# Fitting a minibinder to ureidoglycolate hydrolase

An aromatic ring marks this site: a tyrosine on the N-terminal strand of the target, ureidoglycolate hydrolase from Basidiobolus meristosporus CBS 931.73. A 63-residue minibinder lays its own strands against this tyrosine and a histidine from the far end of the target chain.

Target sequence: MTQYLTAIPVTRENFAPYGDVVCAHDGPFISANQGTAQRYNHVATCTNNRETEKSDVPKANPNLCVFRCKPATQIPFPIKLLERHPYSSQCFVPMATERPSKGYLVIVALNGKDDKPDLSTMKAFTFARNQGVNYGAGIWHHPMVALEELTDFGCIVWENKVPHHDCNIVEIGGDYKTHIPGYRAASPSTKL

Starting binder: GVDVDEVYPFKPSDIKVLSRQSNSINALLKYKGEWKEAIIYKMDGEDYAYDIEEDKELLLIIR

A model of the two together, with the target as the first chain:
């Protein structure tokens, strides 16, 4: 029996349990660049919780990378797995292209008492193309899902190159999908 | 608002709820003489239904 979610437009308020929305917003800013820019400080909390003192555990270093993502080919979108970075936040910012999408899909869940995703907290959001996402350390999330167009995301995450320190993956039991209002599935022929 | 393919007037008897997930109602919707599986949701004060099989977005008006 399929369980259906519906993605909702993100706000800083509705995303707060899971992380941050990275954007210029209606809140305070500082005038910068001799008056030609506005700087919005502290829009996200970037964390590296990897303990390094007195340990054989490798030090985590920042990895600034780019994810080039094919757009989703199925709506309602199947939610088959979630991943987390237990010791690092992970920030994604969409990069403008010649044919930018309106937005992208984010699926998140809180950690449960069994140290697996608490599916009762699982939510789907649409982020606009001018909104980045910062997942809090240890927050379960689906891999980035582009919508309608191939999308590049700048990404920063702290990694120590030990696979299970950097990323945990859990397959989602049951049959979960989310509708994504305002978007259509892309053709499967879209290539990287 | 959400862009729609059709505006469809529904009676309450045209909707048979199968399950609920937070802001999402999985239902059978009587649409053009057939019962179709749909996802019903509210957005910006409006009720919508997504016809899963036909990939159509509907604005629901309850009459």
């Amino acid at each position: 029996m399929t369980q259906y979610l519906t993605a909702i437009p993100v706000t800083r308020e509705n995303f707060a349990p899971y992380g941050d929305v990275v954007c210029a917003h209606d809140g305070p800013f500082i005038s910068a660049n001799q008056g030609t820019a506005q700087r919005y400080n502290h829009v996200a909390t970037c964390t590296n919780n990897r303990e390094t003192e007195k340990s054989d555990v490798p030090k985590a270093n920042p990895n600034l990378c780019v994810f080039r993502c094919k757009p989703a080919t199925q709506i309602p979108f199947p939610i088959k797995l979630l991943e987390r970075h237990p010791y690092s936040s992970q920030c994604f910012v969409p990069m403008a292209t010649e044919r930018p999408s309106k937005g992208y899909l984010v699926i998140v869940a809180l950690n449960g008492k069994d140290d697996k995703p608490d599916l009762s907290t699982m939510k789907a959001f649409t982020f606009a193309r001018n909104q980045g996402v910062n997942y809090g350390a240890g927050i379960w999330h689906h891999p980035m899902v582009a919508l309608e167009e191939l999308t590049d995301f700048g990404c920063i995450v702290w990694e120590n190159k030990v696979p299970h320190h950097d990323c945990n993956i859990v397959e989602i039991g049951g049959d979960y999908k989310t509708h994504i209002p305002g978007y259509r599935a892309a053709s499967p022929s879209t290539k990287l | 608002g959400v862009d729609v393919d059709e505006v469809y007037p529904f009676k309450p008897s045209d909707i048979k709820v199968l399950s609920r997930q937070s802001n999402s109602i999985n239902a059978l919707l009587k649409y053009k003489g057939e019962w179709k599986e749909a996802i019903i949701y509210k957005m910006d004060g409006e009720d919508y239904a997504y016809d899963i099989e036909e990939d159509k977005e509907l604005l629901l008006i309850i009459r």

The structures and effects on binding described here are a prediction model's presumably reasonable guesses, not measurements. Each candidate is built from and compared with the baseline, the best design so far, and its changes carry forward only if it becomes the new baseline.

## The histidine and the N-terminal strand

Candidate 1. The binder's Glu57, on strand 6, hydrogen-bonds to the target's His179. What happens with tyrosine in place of Glu57?

Result: The candidate is a far poorer predicted binder. Tyr57 rests against the target's Pro181 instead, and binder contacts with the target's Ile75 and Pro76 are lost. The new packing apparently cannot make up for a charged hydrogen-bond partner.

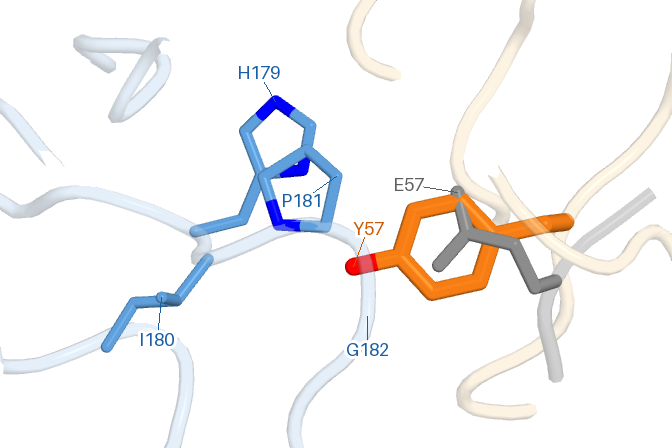
Tyrosine (orange) in place of Glu57 (gray), with the target's His179 and Pro181 in blue. The close-ups each come from a single predicted structure, whose polar contacts are dashed; a bond that most other predictions lack is treated as absent in the text.

Candidate 2. On binder strand 2, Gln21 hydrogen-bonds to the target's Gln3 and lies against both Gln3 and Tyr4. Does the shorter asparagine in place of Gln21 matter?

Result: Predicted binding is about the same, and the baseline stays. Asn21 bonds to the backbone of the target's Tyr4, which seems an even trade.

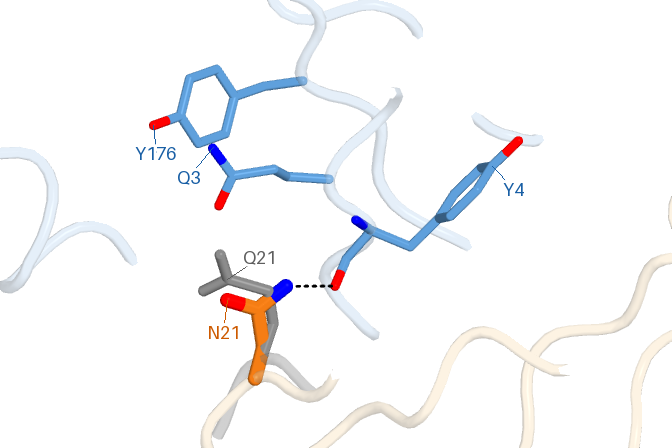
Asparagine in place of Gln21, near the target's Gln3, Tyr4 and Tyr176.

Candidate 3. Ser24, on binder strand 3, touches the target's Leu5 and hydrogen-bonds to Thr6. How does alanine in place of Ser24 fare?

Result: The predicted effect is negative. Ala24 still meets Leu5 but has no hydroxyl to offer Thr6. That loss probably outweighs new contacts from the binder's Asn23 to the target's Thr6 and Ile8.

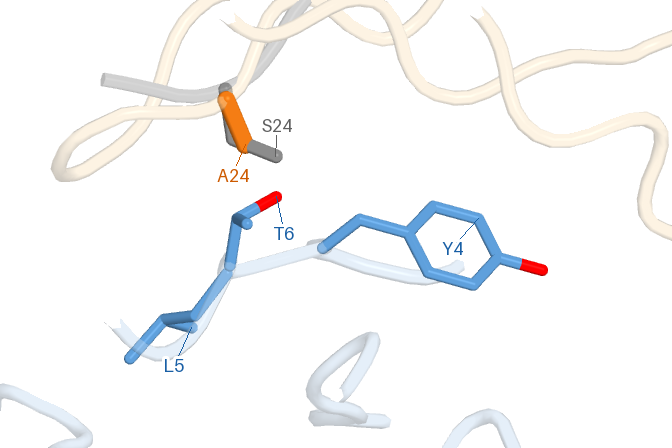
Alanine in place of Ser24, beside the target's Tyr4, Leu5 and Thr6.

Candidate 4. The binder's Glu57 offers the target's His179 a carboxylate. What about a neutral amide, with glutamine in place of Glu57?

Result: It is predicted to bind more weakly. Gln57 keeps the hydrogen bond, which suggests that the negative charge itself contributes.

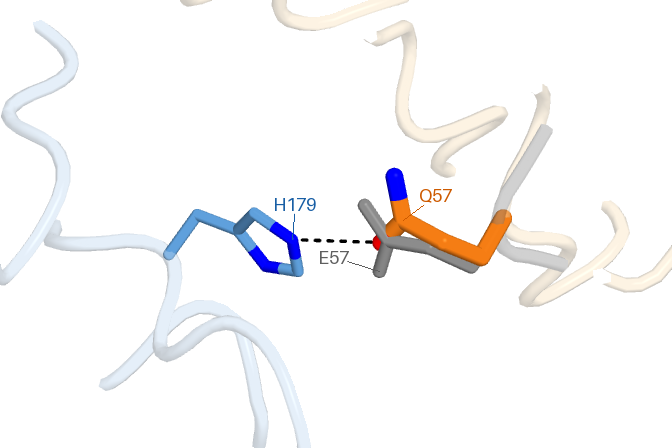
Glutamine in place of Glu57, with the target's His179.

Candidate 5. Ile39, on binder strand 4, sits against the target's Tyr4 and His179. What does lysine in place of Ile39 do?

Result: Predicted binding is much weaker, and the binder cannot be placed reliably. A plausible reason is the cost of burying a charge where a hydrophobic side chain meets these rings.

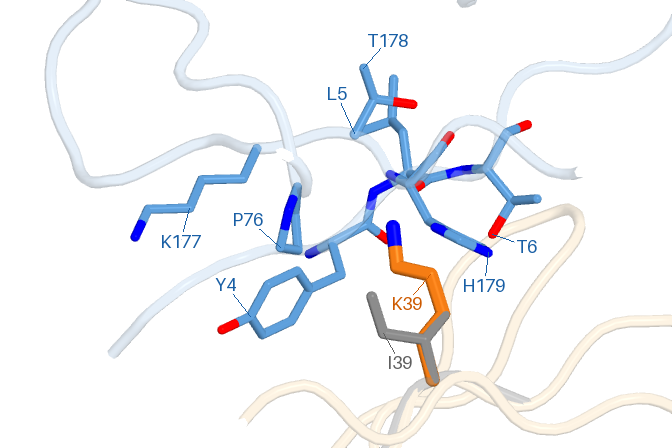
Lysine in place of Ile39, overlaid on the baseline pose near the target's Tyr4 and His179.

## The binder's loop and central strands

Candidate 6. Ser22, in the loop between binder strands 2 and 3, only grazes the target's Lys123. What follows from tryptophan in place of Ser22?

Result: This is a better predicted binder and becomes the baseline. Trp22 leans on Lys123, its broad ring probably covering surface that serine is too small to reach.

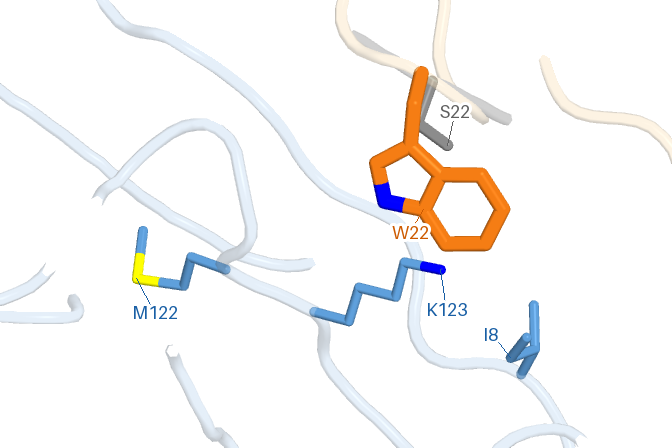
Tryptophan in place of Ser22, near the target's Ile8, Met122 and Lys123.

Candidate 7. Asn26, on binder strand 3, contacts the target's Tyr4. How does glutamate in place of Asn26 compare?

Result: The predicted effect is strongly negative. Glu26 still touches Tyr4, so the contacts alone do not explain it. A carboxylate may be costly to shield from water beside that ring.

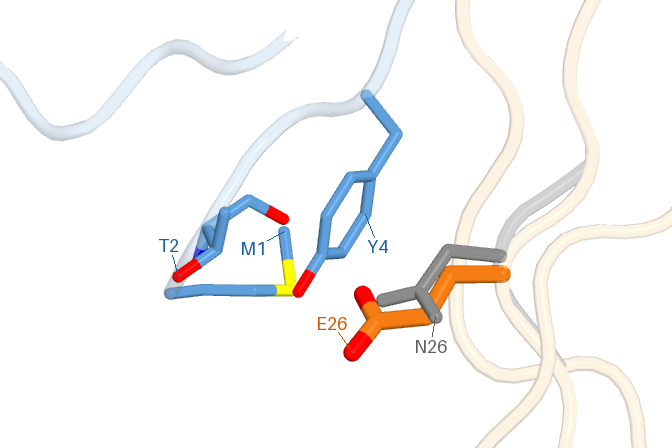
Glutamate in place of Asn26, with the target's Met1, Thr2 and Tyr4.

Candidate 8. Tyr41, on binder strand 4, spans the target's Thr6, His179 and Pro181. What is the effect of serine in place of Tyr41?

Result: The design is predicted to bind far more weakly, with no dependable arrangement of the complex. Serine keeps a hydroxyl but presumably cannot bridge these residues as the ring does.

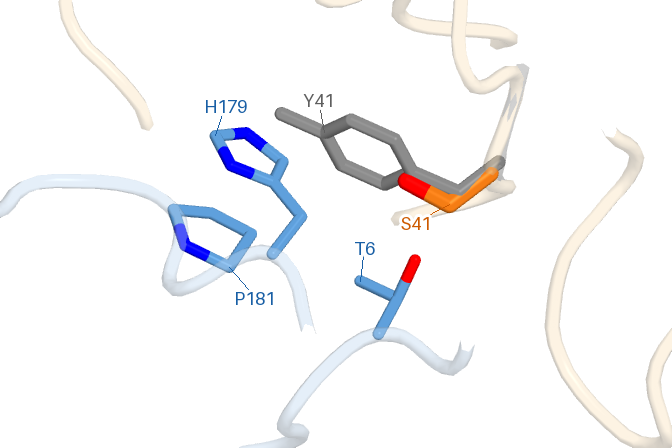
Serine in place of Tyr41, overlaid on the baseline pose with the target's Thr6, His179 and Pro181.

Candidate 9. Lysine in place of Glu57 reverses the charge of the binder residue bonded to the target's His179. How does the design respond?

Result: It is a much poorer predicted binder. Lys57 finds no lasting partner. The binder's Ser19 gains a bond to the target's Thr2 backbone, but losses include the salt bridge from its Asp5 to the target's Arg184. Together with tyrosine and glutamine, this points to a preference for an acid at position 57.

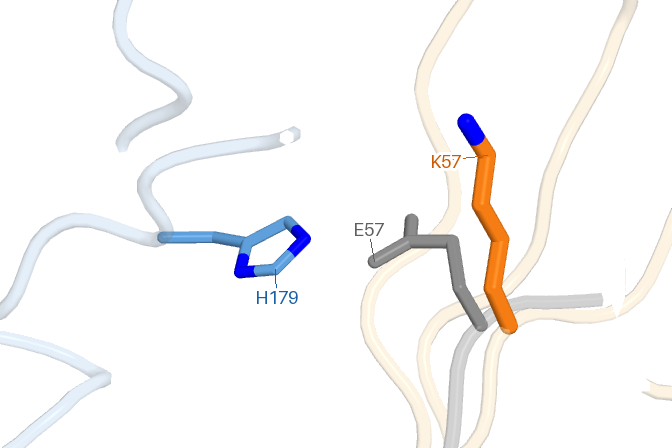
Lysine in place of Glu57, with the target's His179.

## Around the target's Tyr4

Candidate 10. The binder's Gln21 bonds to the target's Gln3 and touches Tyr4, while Asp51, on binder strand 5, has no consistent target contact. What comes of asparagine in place of Gln21 together with leucine in place of Asp51?

Result: The candidate is predicted to bind more tightly, and both changes enter the baseline. Asn21 bonds to the Tyr4 backbone, while Leu51 has no regular target partner. The binder's Ser24 now touches Tyr4, and its Met43 leaves the target's Pro181. Asn21 alone is neutral in candidate 2, hinting at a role for Leu51, but that candidate lacks Trp22, so the credit is uncertain.

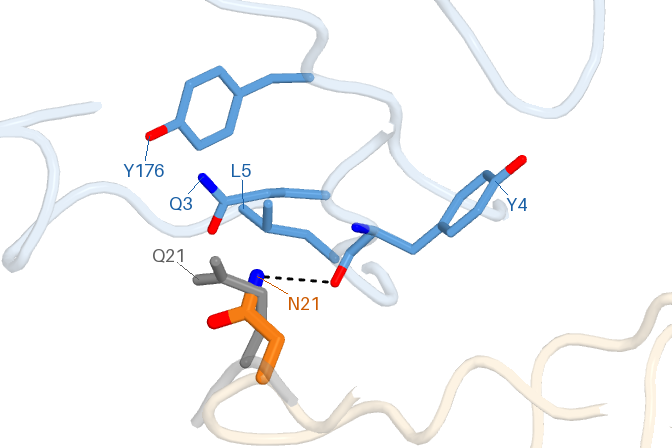
Asparagine in place of Gln21, among the target's Gln3, Tyr4, Leu5 and Tyr176.

Candidate 11. The binder's Asn26 presents a polar amide to the target's Tyr4. What about leucine in place of Asn26?

Result: The predicted effect is positive, making this the new baseline. Leu26 reaches the target's Met1 as well as Tyr4. The binder's Trp22 moves from Lys123 to the target's Gln3 and Tyr4, and its Ile52 leaves Pro76. Given the result with glutamate, this patch seems to prefer a nonpolar partner.

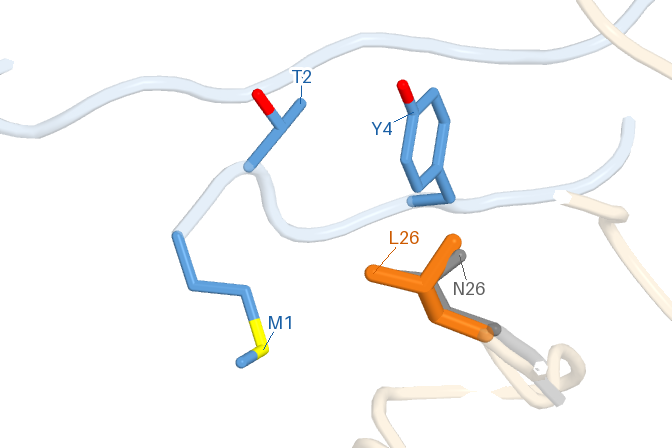
Leucine in place of Asn26, with the target's Met1, Thr2 and Tyr4.

Candidate 12. The binder's Leu26 touches the target's Met1 and Tyr4, and its Ile39 touches Tyr4 and His179. What happens with isoleucine in place of Leu26 and leucine in place of Ile39?

Result: Predicted binding falls sharply, and no trustworthy placement emerges. These side chains are isomers, so branching probably matters at one or both positions.

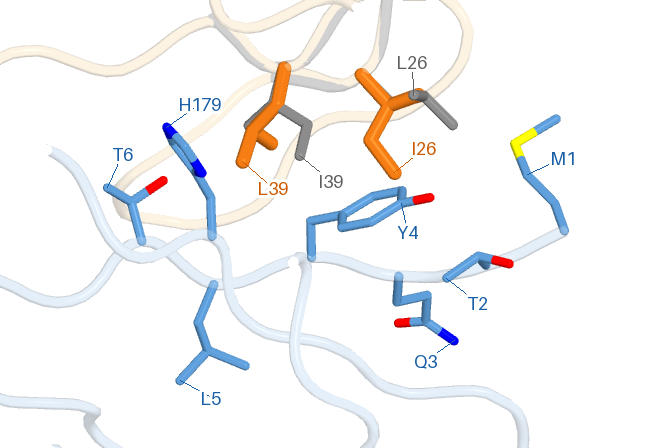
Isoleucine in place of Leu26 and leucine in place of Ile39, overlaid on the baseline pose near the target's Met1, Tyr4 and His179.

## The binder's loop and the edges of the site

Candidate 13. The binder's loop residue Asn23 touches the target's Thr6 and bonds to its backbone, while Glu57 bonds to the target's His179. How does isoleucine in place of Asn23 fare alongside lysine in place of Glu57?

Result: This is a far poorer predicted binder. It adopts a different pose, with Ile23 against the target's Lys102, Ala128 and Tyr183, and Lys57 lacking a stable contact. Lys57 is already unfavorable alone, so the part played by Ile23 is unclear.

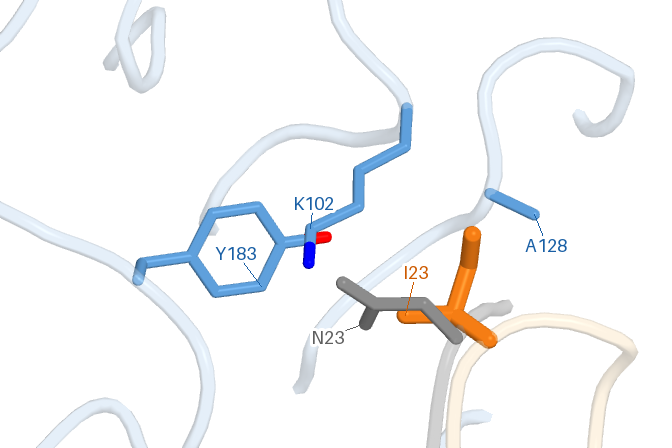
Isoleucine in place of Asn23, with the baseline binder overlaid on the candidate's pose near the target's Lys102, Ala128 and Tyr183.

Candidate 14. The binder's Asn21 now rests on the target's Gln3, and its Asn23 holds the Thr6 backbone. What does glutamate in place of both Asn21 and Asn23 do?

Result: The predicted effect is large and negative. Glu21 only brushes Gln3, while Glu23 forms a salt bridge with the target's Lys123. The binder's Tyr50 gains a bond to the target's Ile75 backbone, but its Trp22, Ser24 and Leu26 lose contacts with Leu119, Leu5 and Met1 respectively. The paired acids may pull the loop out of position.

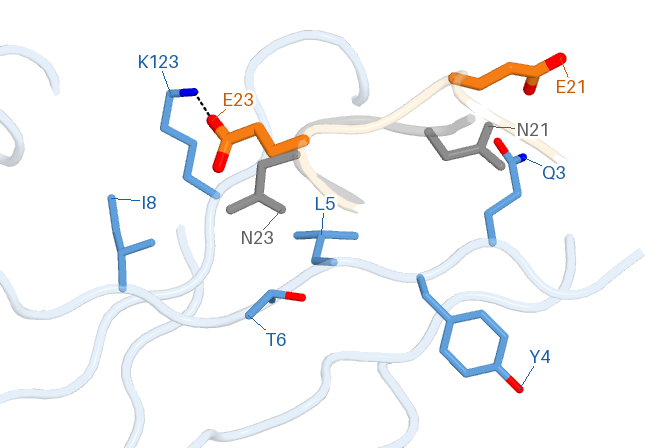
Glutamate in place of Asn21 and Asn23, near the target's Gln3, Thr6 and Lys123.

Candidate 15. The binder's Trp22 now nestles among the target's Gln3, Tyr4, Leu5, Met122 and Tyr176, and hydrogen-bonds to the Leu119 backbone. What happens on restoring serine in place of Trp22?

Result: The design is predicted to bind more weakly. Ser22 makes no persistent target contact, and gains elsewhere, such as the binder's Ile52 meeting the target's Pro76, apparently cannot replace the ring's packing and hydrogen bond.

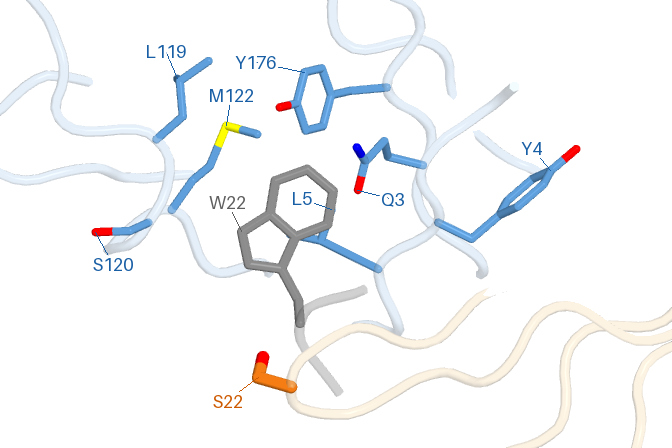
Serine in place of Trp22, with the target's Tyr4, Leu119, Met122 and Tyr176.

Candidate 16. Met43, on binder strand 4, lies against the target's loop residues Ile8 and Pro9. How does leucine in place of Met43 compare?

Result: It is a much poorer predicted binder, and its position on the target is uncertain. Both residues are hydrophobic, so leucine's shorter, forked shape may be the difficulty.

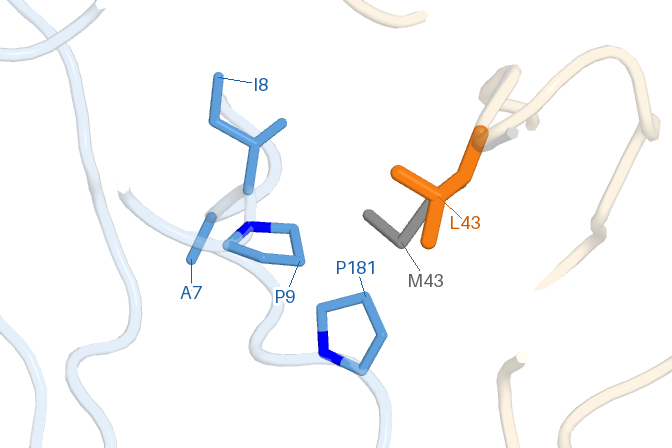
Leucine in place of Met43, overlaid on the baseline pose near the target's Ile8 and Pro9.

Candidate 17. The binder's Asn23 bonds to the target's Thr6 backbone, and its Tyr50, on strand 5, touches the target's Pro76 and His179. What follows from glutamine in place of Asn23 with arginine in place of Tyr50?

Result: Predicted binding is far weaker. Gln23 touches the target's Leu5, Thr6 and Lys123 and bonds to the Thr6 and Ala124 backbones. Arg50 keeps His179 and bonds to the target's Ile75 backbone but loses Pro76. The binder's Trp22 slides from Gln3 and Tyr4 toward the target's Leu119 and Ser120. Lost aromatic packing may outweigh the added bonds, though neither change is tested alone.

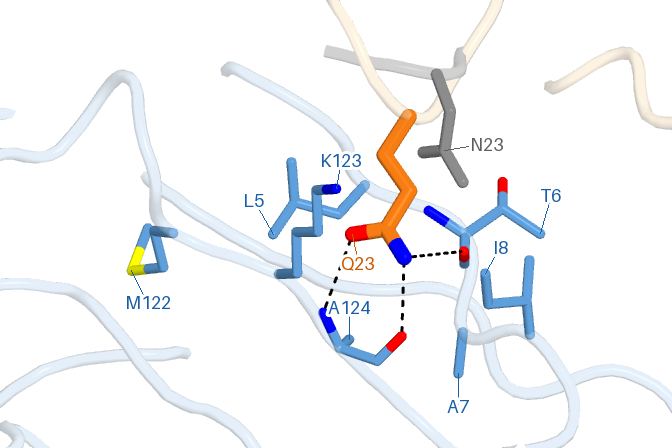
Glutamine in place of Asn23, near the target's Leu5, Thr6, Lys123 and Ala124.

Candidate 18. The binder's Met43 offers the target's Ile8 and Pro9 an uncharged chain. What about arginine in place of Met43?

Result: The predicted effect is roughly neutral, so the baseline keeps methionine. Arg43 touches Pro9 and bonds to the target's Ala7 backbone. Unlike leucine, arginine and methionine are long and flexible, which may be what this position requires.

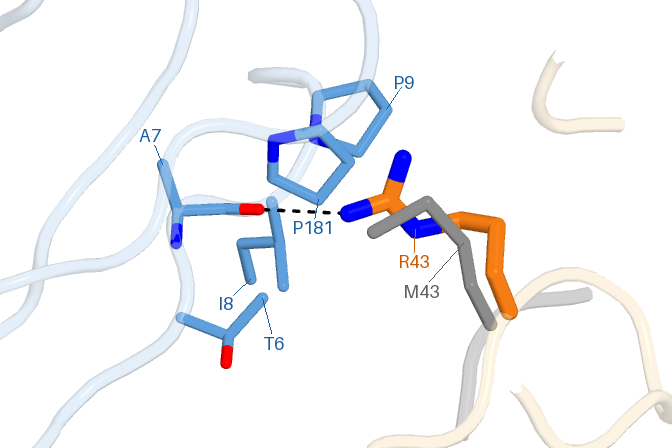
Arginine in place of Met43, with the target's Ala7, Ile8 and Pro9.

## The whole interface

The best design is candidate 11, a far better predicted binder than the start, with a confidently modelled interface. It carries asparagine in place of Gln21, tryptophan in place of Ser22, and leucine in place of both Asn26 and Asp51.

Final binder: GVDVDEVYPFKPSDIKVLSRNWNSILALLKYKGEWKEAIIYKMDGEDYAYLIEEDKELLLIIR

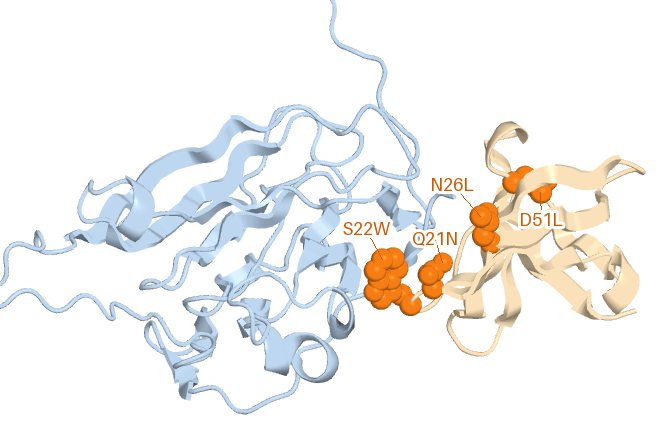
The final complex, with the target pale blue, the binder pale orange and side chains that differ from the start as orange spheres.

The predictions favor closely fitted nonpolar and aromatic side chains around the target's Tyr4 and His179, supplied by the binder's Leu26, Ile39 and Tyr41, and possibly Tyr50. They also favor tryptophan at binder position 22 and a long, flexible side chain at 43. The preferred polar partners are a hydroxyl at 24 for the target's Thr6 and an acid at 57 for its His179. Asn21 and Leu51 are supported only as a pair.

The predictions argue against lysine at binder position 39, glutamate at 26, paired acids at 21 and 23, and shrinking the rings at 22 or 41. Even conservative hydrophobic swaps, such as leucine at 43, can be costly, and extra hydrogen bonds or salt bridges do not ensure tighter predicted binding when existing packing is disturbed.